# A nanobody interface with phosphoenolpyruvate–glycerone phosphotransferase

The target was phosphoenolpyruvate–glycerone phosphotransferase from Streptococcus, or possibly one domain of it.

Target sequence: MQIAEAKKWMTLFHEKIQAQQAFLSDLDTPIGDGDHGGNMARGMQAVVAELERQDFDSAADLFKMVAMQLLSKVGGASGPLYGSAFLGLSQNIEGHGLEQALTAALTAIQKRGQAQLGDKTMVDVWVPVLATLQAGSLTAQQIADYVEATKDLQAKKGRASYVGERSVGHVDPGSASSGLLFEAMLEAEVVPCQK

Starting nanobody, numbered sequentially along the chain: DVQLVESGGGLVQPGGSLRLSCAASGFTFRIEFMGWFRQAPGKEREFIGAIGLAPGRTFYAVSVKGRFTISRDNSKNTLYLQMNSLRPEDTAVYYCAAFIKIEPLQIFTLYWGQGTLVTVSS

Predicted structure:
Amino acid sequence: MQIAEAKKWMTLFHEKIQAQQAFLSDLDTPIGDGDHGGNMARGMQAVVAELERQDFDSAADLFKMVAMQLLSKVGGASGPLYGSAFLGLSQNIEGHGLEQALTAALTAIQKRGQAQLGDKTMVDVWVPVLATLQAGSLTAQQIADYVEATKDLQAKKGRASYVGERSVGHVDPGSASSGLLFEAMLEAEVVPCQK
Amino acid sequence: DVQLVESGGGLVQPGGSLRLSCAASGFTFRIEFMGWFRQAPGKEREFIGAIGLAPGRTFYAVSVKGRFTISRDNSKNTLYLQMNSLRPEDTAVYYCAAFIKIEPLQIFTLYWGQGTLVTVSS
């Protein structure tokens, strides 16, 4: 992956997080503490400030910076989860294509959060997105559908699990912010092509 | 070697039912997720739904929710798709897929079956 492509992806992700900040916090209110949008916005703002402040030698170094900013600036469970994801990308992007590096990021998320498919976490968007990428192509509509489908799940992890069945009917905010990450990925035109 | 083998496809009239199976074999690693895709003529592969390791943890695409049911037998590594109230637009090749973690690499590789044809027509 070229540094310019990685910068474009993160800049677009930041723009989407900023635009959807209130919506992400609204999703977080019924099943969390209502601050997911603010946390993600603060994290991505720090990321793009660092992109303007310095140059990077590789996409791996850029994603390591992203991991460090999200870990330090994003509160709640999302900081360690996104930090782990971008560290997994950083460690694998140079030796593998983006598609394989994303599966390492997913492994890192699952290890950090101890979550599986069906637990009502960001994993529930990452798994179908990565499967769809390996199937041939991914569209923004598919990402939106995967995010929306988390509303039918009962939370088994995080703060949302404390509300039990009342978590059903609400889109998972971590899934929604991950949806924005993948929408930005499509718009940055960094979608992997594997043979 | 990993093999995913689908069975149960065929010709069915609108409103009918079919049950697909997918047997996974030939592996020494953990299956993290199993799911179903389909590909209608001239279209891209469409994700239908998946089931995780936790009991009763299923996820369905909007197009099939309420009509299709996914289940698995963890002791046999077999995935099932019960299709009810079938429509002509459900005509497709149906693929079983599994994300399998490749130790020690900490990455997942998606494995595919060969597909089974389901035709829904009067």

All structures and binding outcomes described here were predicted by computer, and none was measured.

## Aromatic contacts in CDR2 and CDR3

The starting nanobody served as the reference, to be replaced whenever a mutant improved on it. The first mutation, F59→K, changed a CDR2 residue whose ring lay against target P128, Y146 and A149. Predicted affinity decreased sharply, and the mutant could not be placed on the target with confidence. Proline, tyrosine and alanine offer a largely nonpolar surface, which probably suited an aromatic ring better than a flexible chain with a charged tip.

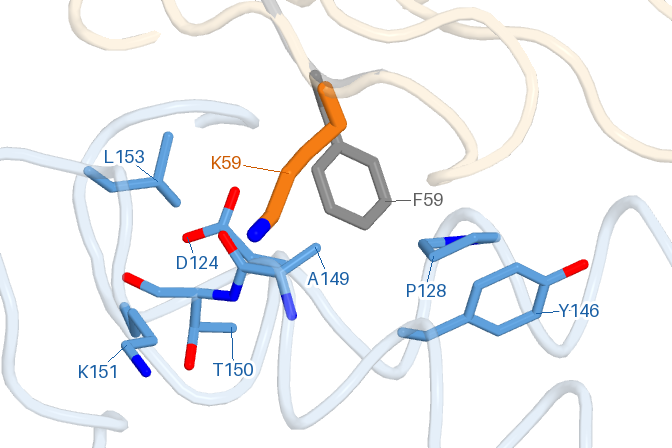
F59→K is laid onto the reference pose near target P128, Y146 and A149, with the old side chain in gray, the new one in orange and target residues in blue. Throughout, dashed lines are the polar contacts of just the one model drawn; only those that persist from model to model count as bonds in the text.

In CDR3, F99→I replaced a ring that touched target L130 and A131. Predicted binding was much weaker, with no reliable model of the complex. Isoleucine is also hydrophobic, but it is shorter and branches next to the backbone, so it may have lacked the reach or flat shape needed here.

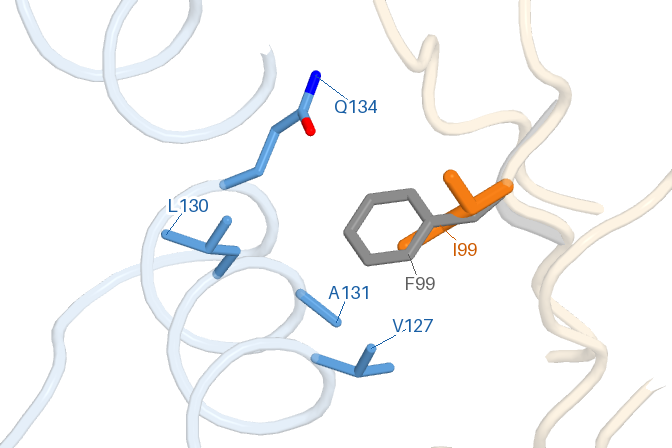
F99→I is shown with target V127, L130, A131 and Q134.

## CDR3 along the target helices

Nanobody L110 rested against target A131 and Q134 and made a backbone hydrogen bond to Q134. The mutation L110→F decreased predicted affinity and left the binding geometry uncertain. A larger, more rigid side chain may have been hard to accommodate so close to the helix.

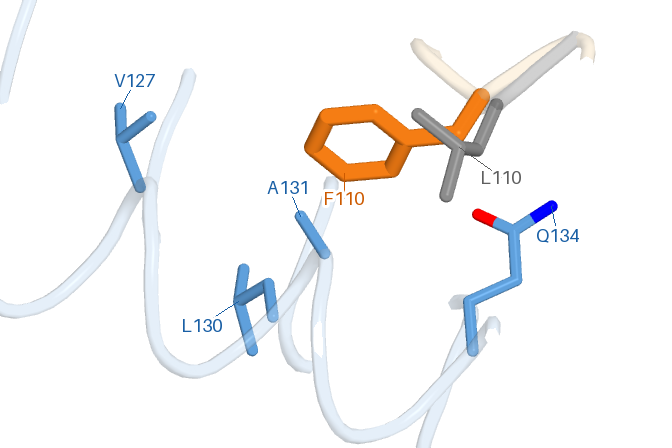
L110→F is shown with target V127, L130, A131 and Q134.

At the same contact with target A131 and Q134, L110→I kept the volume of leucine but moved its branch point. Predicted binding was again weaker, and no dependable complex emerged. Since the two residues are isomers, the result suggested that shape mattered here as well as hydrophobicity.

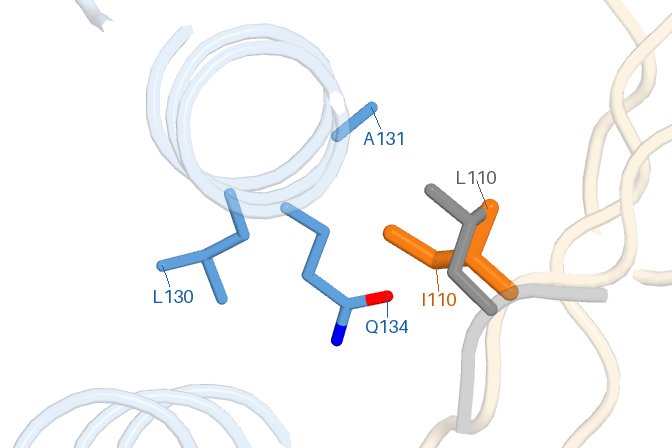
L110→I appears beside target L130, A131 and Q134.

The mutation Q106→V altered a residue that both lay against target T107 and formed a backbone hydrogen bond to it. Predicted affinity was essentially unchanged, so the reference was retained. V106 still touched T107, but the hydrogen bond disappeared and the nanobody shifted. Its R30 gained a hydrogen bond to target Q116, and its F33 exchanged target V127 for P128 and Y146. Meanwhile, framework residues F37 and F47 lost contact with target A131 and P128, respectively. These gains and losses apparently balanced.

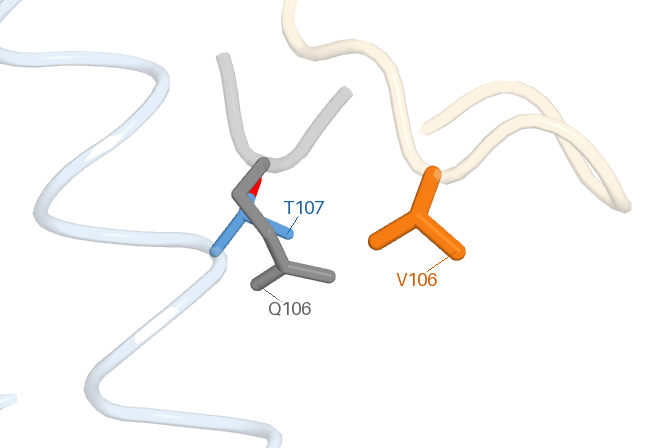
Q106→V is shown beside target T107, with the reference nanobody laid onto the mutant's pose.

With F99→R, a long, positively charged side chain replaced the ring next to target L130 and A131. Predicted binding stayed about the same, and the mutation was not kept. R99 only grazed target T103, L106, T107 and Q110. Nanobody L53 gained a backbone hydrogen bond to target Q116, while Q106 lost its own to target T107. Nanobody R57 and F59 also parted from target G118 and Y146, respectively. Arginine's length and flat guanidinium group may have stood in for the ring in a way that isoleucine could not.

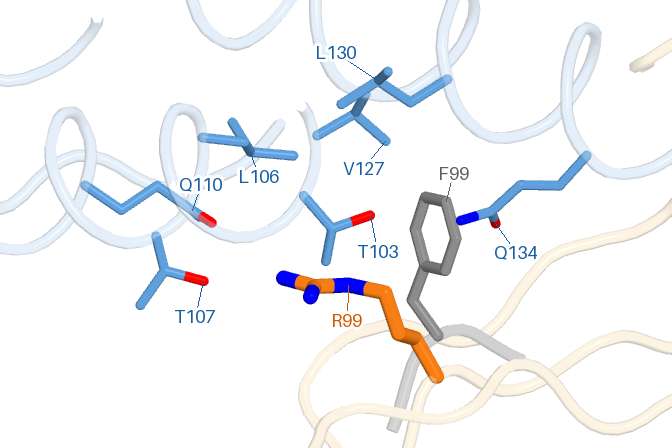
F99→R is shown among target T103, L106, T107, Q110 and L130.

Nanobody F108 contacted target T103 and L106, with a backbone hydrogen bond to T103. For the F108→Q mutant, predicted binding was weaker and the position on the target was unresolved. Glutamine can make the same backbone bond in principle, so the likelier cause was loss of the ring's broad nonpolar surface.

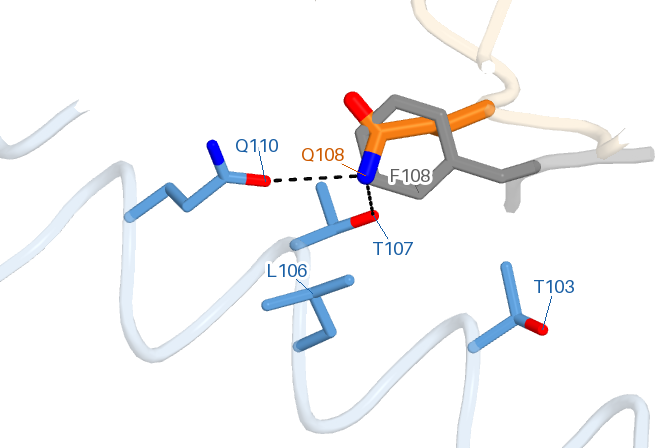
F108→Q appears with target T103, L106, T107 and Q110.

## CDR1, CDR2 and the flanks of CDR3

In CDR1, F33→V shortened a side chain that reached target L117, V127 and A131. Predicted affinity decreased, and the mutant had no trustworthy placement. Valine was probably too small to span this hydrophobic patch, which runs from a target loop to a helix.

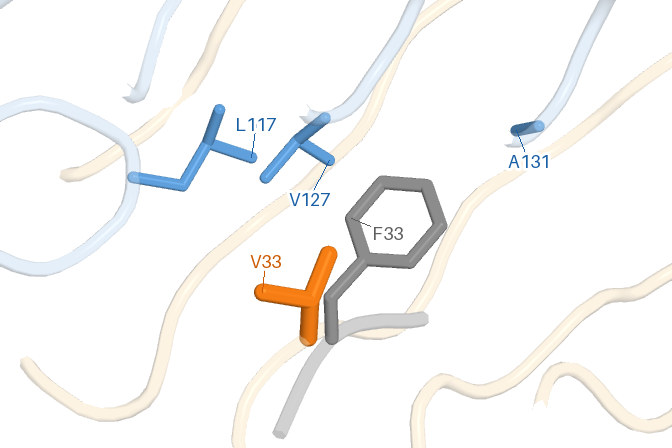
F33→V is shown with target L117, V127 and A131.

The CDR3 mutation T109→V exchanged a hydroxyl for a methyl group in a residue that only brushed target Q134. A large decrease in predicted affinity followed, and the complex could not be modelled reliably. So slight a contact did not explain the result. The hydroxyl may instead have helped to hold the nanobody loop in shape.

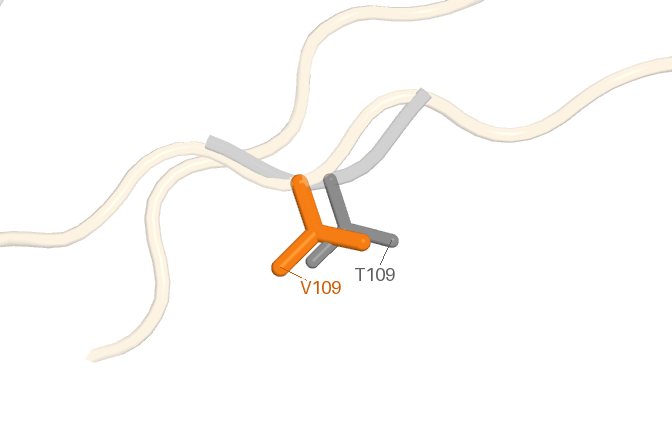
T109→V is shown with no target residue close enough to be drawn.

In CDR2, G52→S added a side chain where the nanobody made marginal contact with target L117. Predicted binding became weaker, with no well-defined complex to reveal why. Glycine fits tight spaces and permits unusual backbone angles, and either property might have mattered here.

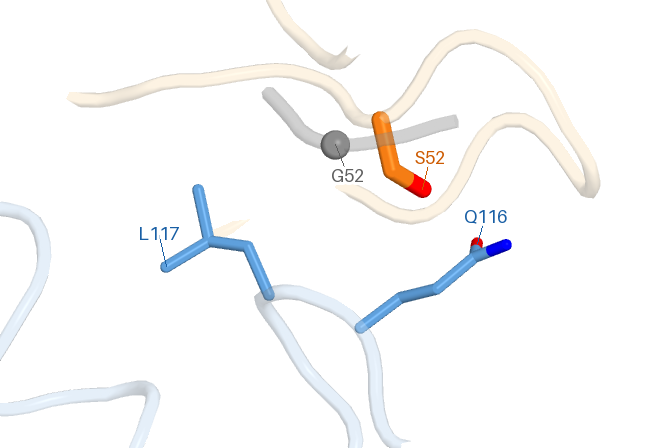
G52→S appears beside target Q116 and L117.

The mutation F99→L placed another aliphatic residue at the contact with target L130 and A131. Predicted affinity decreased steeply, and no convincing bound arrangement was found. Leucine and isoleucine had thus both been poorly tolerated where arginine was neutral. Reach or planarity seemed to count for more at this position than hydrophobicity alone.

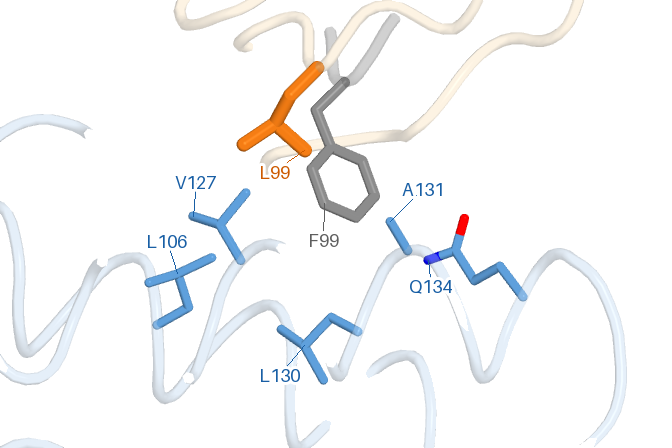
F99→L is shown with target L106, V127, L130, A131 and Q134.

The mutation K101→E reversed the charge of a CDR3 residue that scarcely reached target T107. This mutant had far weaker predicted binding and could not be positioned with any certainty. The light contact offered little explanation, although glutamate might have disturbed the local charge balance or the conformation of the loop.

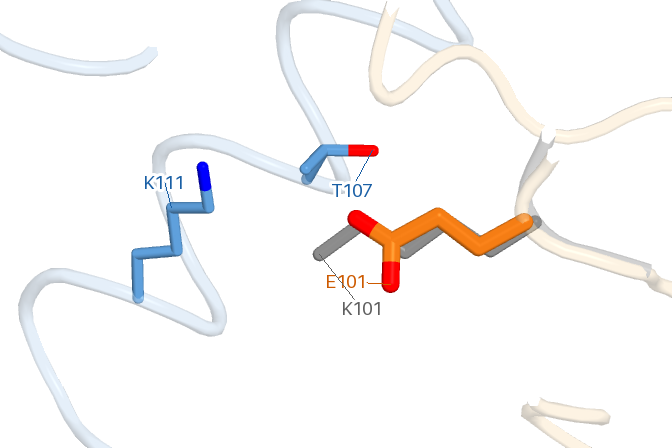
K101→E appears with target T107 and K111.

With L110→H, a polar ring replaced the leucine lying against target A131 and Q134. Predicted affinity decreased, and the new contacts could not be established. Phenylalanine, isoleucine and histidine had all fallen short, which suggested that leucine's particular shape let it fit the helix while preserving the backbone hydrogen bond to Q134.

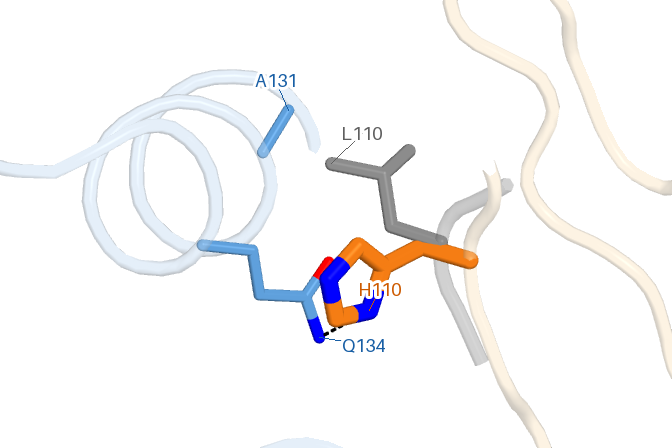
L110→H is shown beside target A131 and Q134.

## The surface around target L117

The mutation F33→Y added a hydroxyl to the CDR1 ring that touched target L117, V127 and A131. Predicted affinity increased, and this mutant became the reference. Y33 kept the contacts with L117 and V127, gave up A131, and both touched and hydrogen-bonded to target Q110. Nanobody F59 also gained contact with target D124. Unlike valine, tyrosine preserved the aromatic surface while reaching a polar partner at the edge of the patch, which probably accounted for the gain.

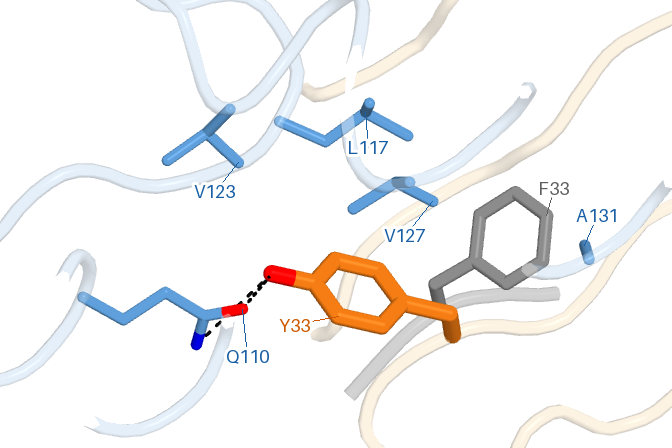
F33→Y is shown with target Q110, L117, V123, V127 and A131.

On the reference carrying Y33, T58→M lengthened a CDR2 residue that lightly touched target G118 and L153. Predicted binding showed no appreciable change, so threonine was retained. M58 made only glancing contact with target L117, G118 and L153, while nanobody R57 came to rest against L117. The longer side chain apparently found little additional surface to bury.

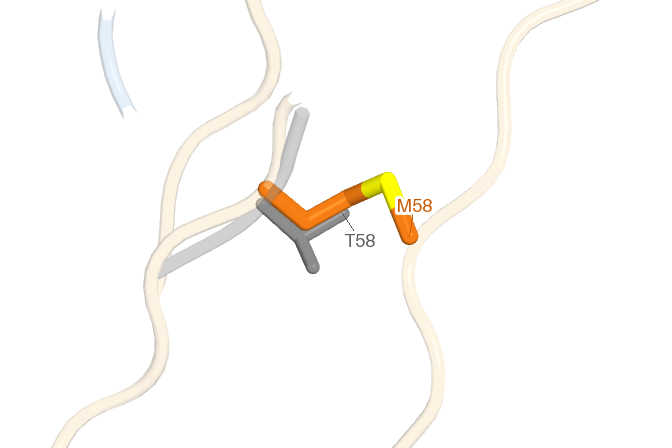
T58→M is shown without target residues, none being near enough to draw.

## CDR3 near target H96 and Q100

In the same reference, nanobody I107 lay against target H96, Q100 and A104. The mutation I107→M gave stronger predicted binding and was carried forward with Y33. M107 kept those contacts and extended to target N92, probably because its unbranched, flexible chain could reach farther along the surface. Elsewhere, nanobody R57 was no longer close to the like charge of target K156, so reduced repulsion may also have contributed.

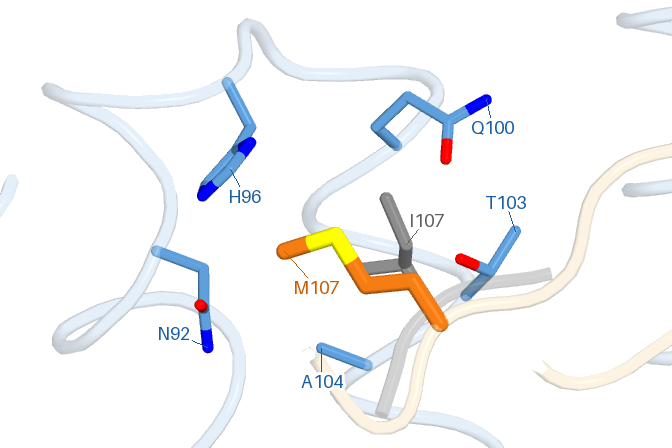
I107→M appears with target N92, H96, Q100, T103 and A104.

## The interface as a whole

The best design combined F33→Y and I107→M. Its predicted binding was much stronger than that of the starting nanobody, although confidence in the modelled interface was only moderate.

Final nanobody: DVQLVESGGGLVQPGGSLRLSCAASGFTFRIEYMGWFRQAPGKEREFIGAIGLAPGRTFYAVSVKGRFTISRDNSKNTLYLQMNSLRPEDTAVYYCAAFIKIEPLQMFTLYWGQGTLVTVSS

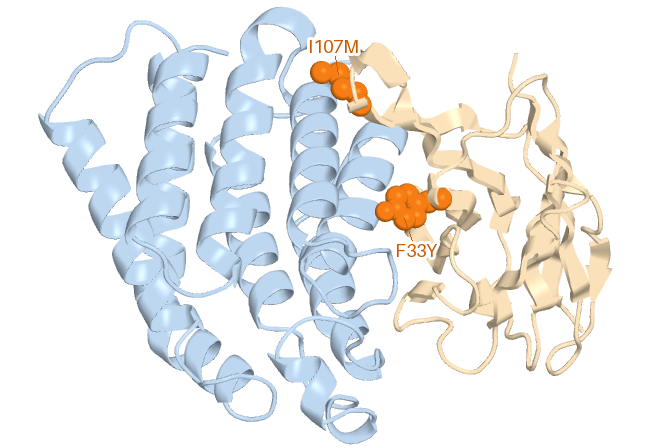
The whole final complex is shown with the target in pale blue, the nanobody in pale orange and the side chains from F33→Y and I107→M as orange spheres.

The predictions favored a binder that covered the target's helical face with aromatic and other nonpolar side chains. In the final model, nanobody F47 and F59 shared target P128 and Y146, while F37 and W112 met the helix around target A135. In CDR3, Q106, F108 and L110 combined close packing with backbone hydrogen bonds. Other polar links included a salt bridge from nanobody R57 to target D119 and a hydrogen bond from nanobody Q106 to target K111. The framework contacts were not tested by mutation.

Among the nanobody residues compared, the predictions favored tyrosine at 33, to cover target L117 and V127 while bonding to Q110, and methionine at 107, to reach target N92. They also favored phenylalanine at 59 and 108, leucine at 110, and a large side chain with a planar group, phenylalanine or arginine, at 99. Positions 58 and 106 each tolerated the replacement tried, without benefit.

The changes to avoid, by these predictions, were polar replacements for the rings at 59 and 108, branched aliphatic residues at 33 and 99, and departures from leucine's shape at 110. Nanobody G52, T109 and K101 were also best retained: although they made little contact with the target, the mutation tried at each weakened predicted binding, greatly so for the latter two.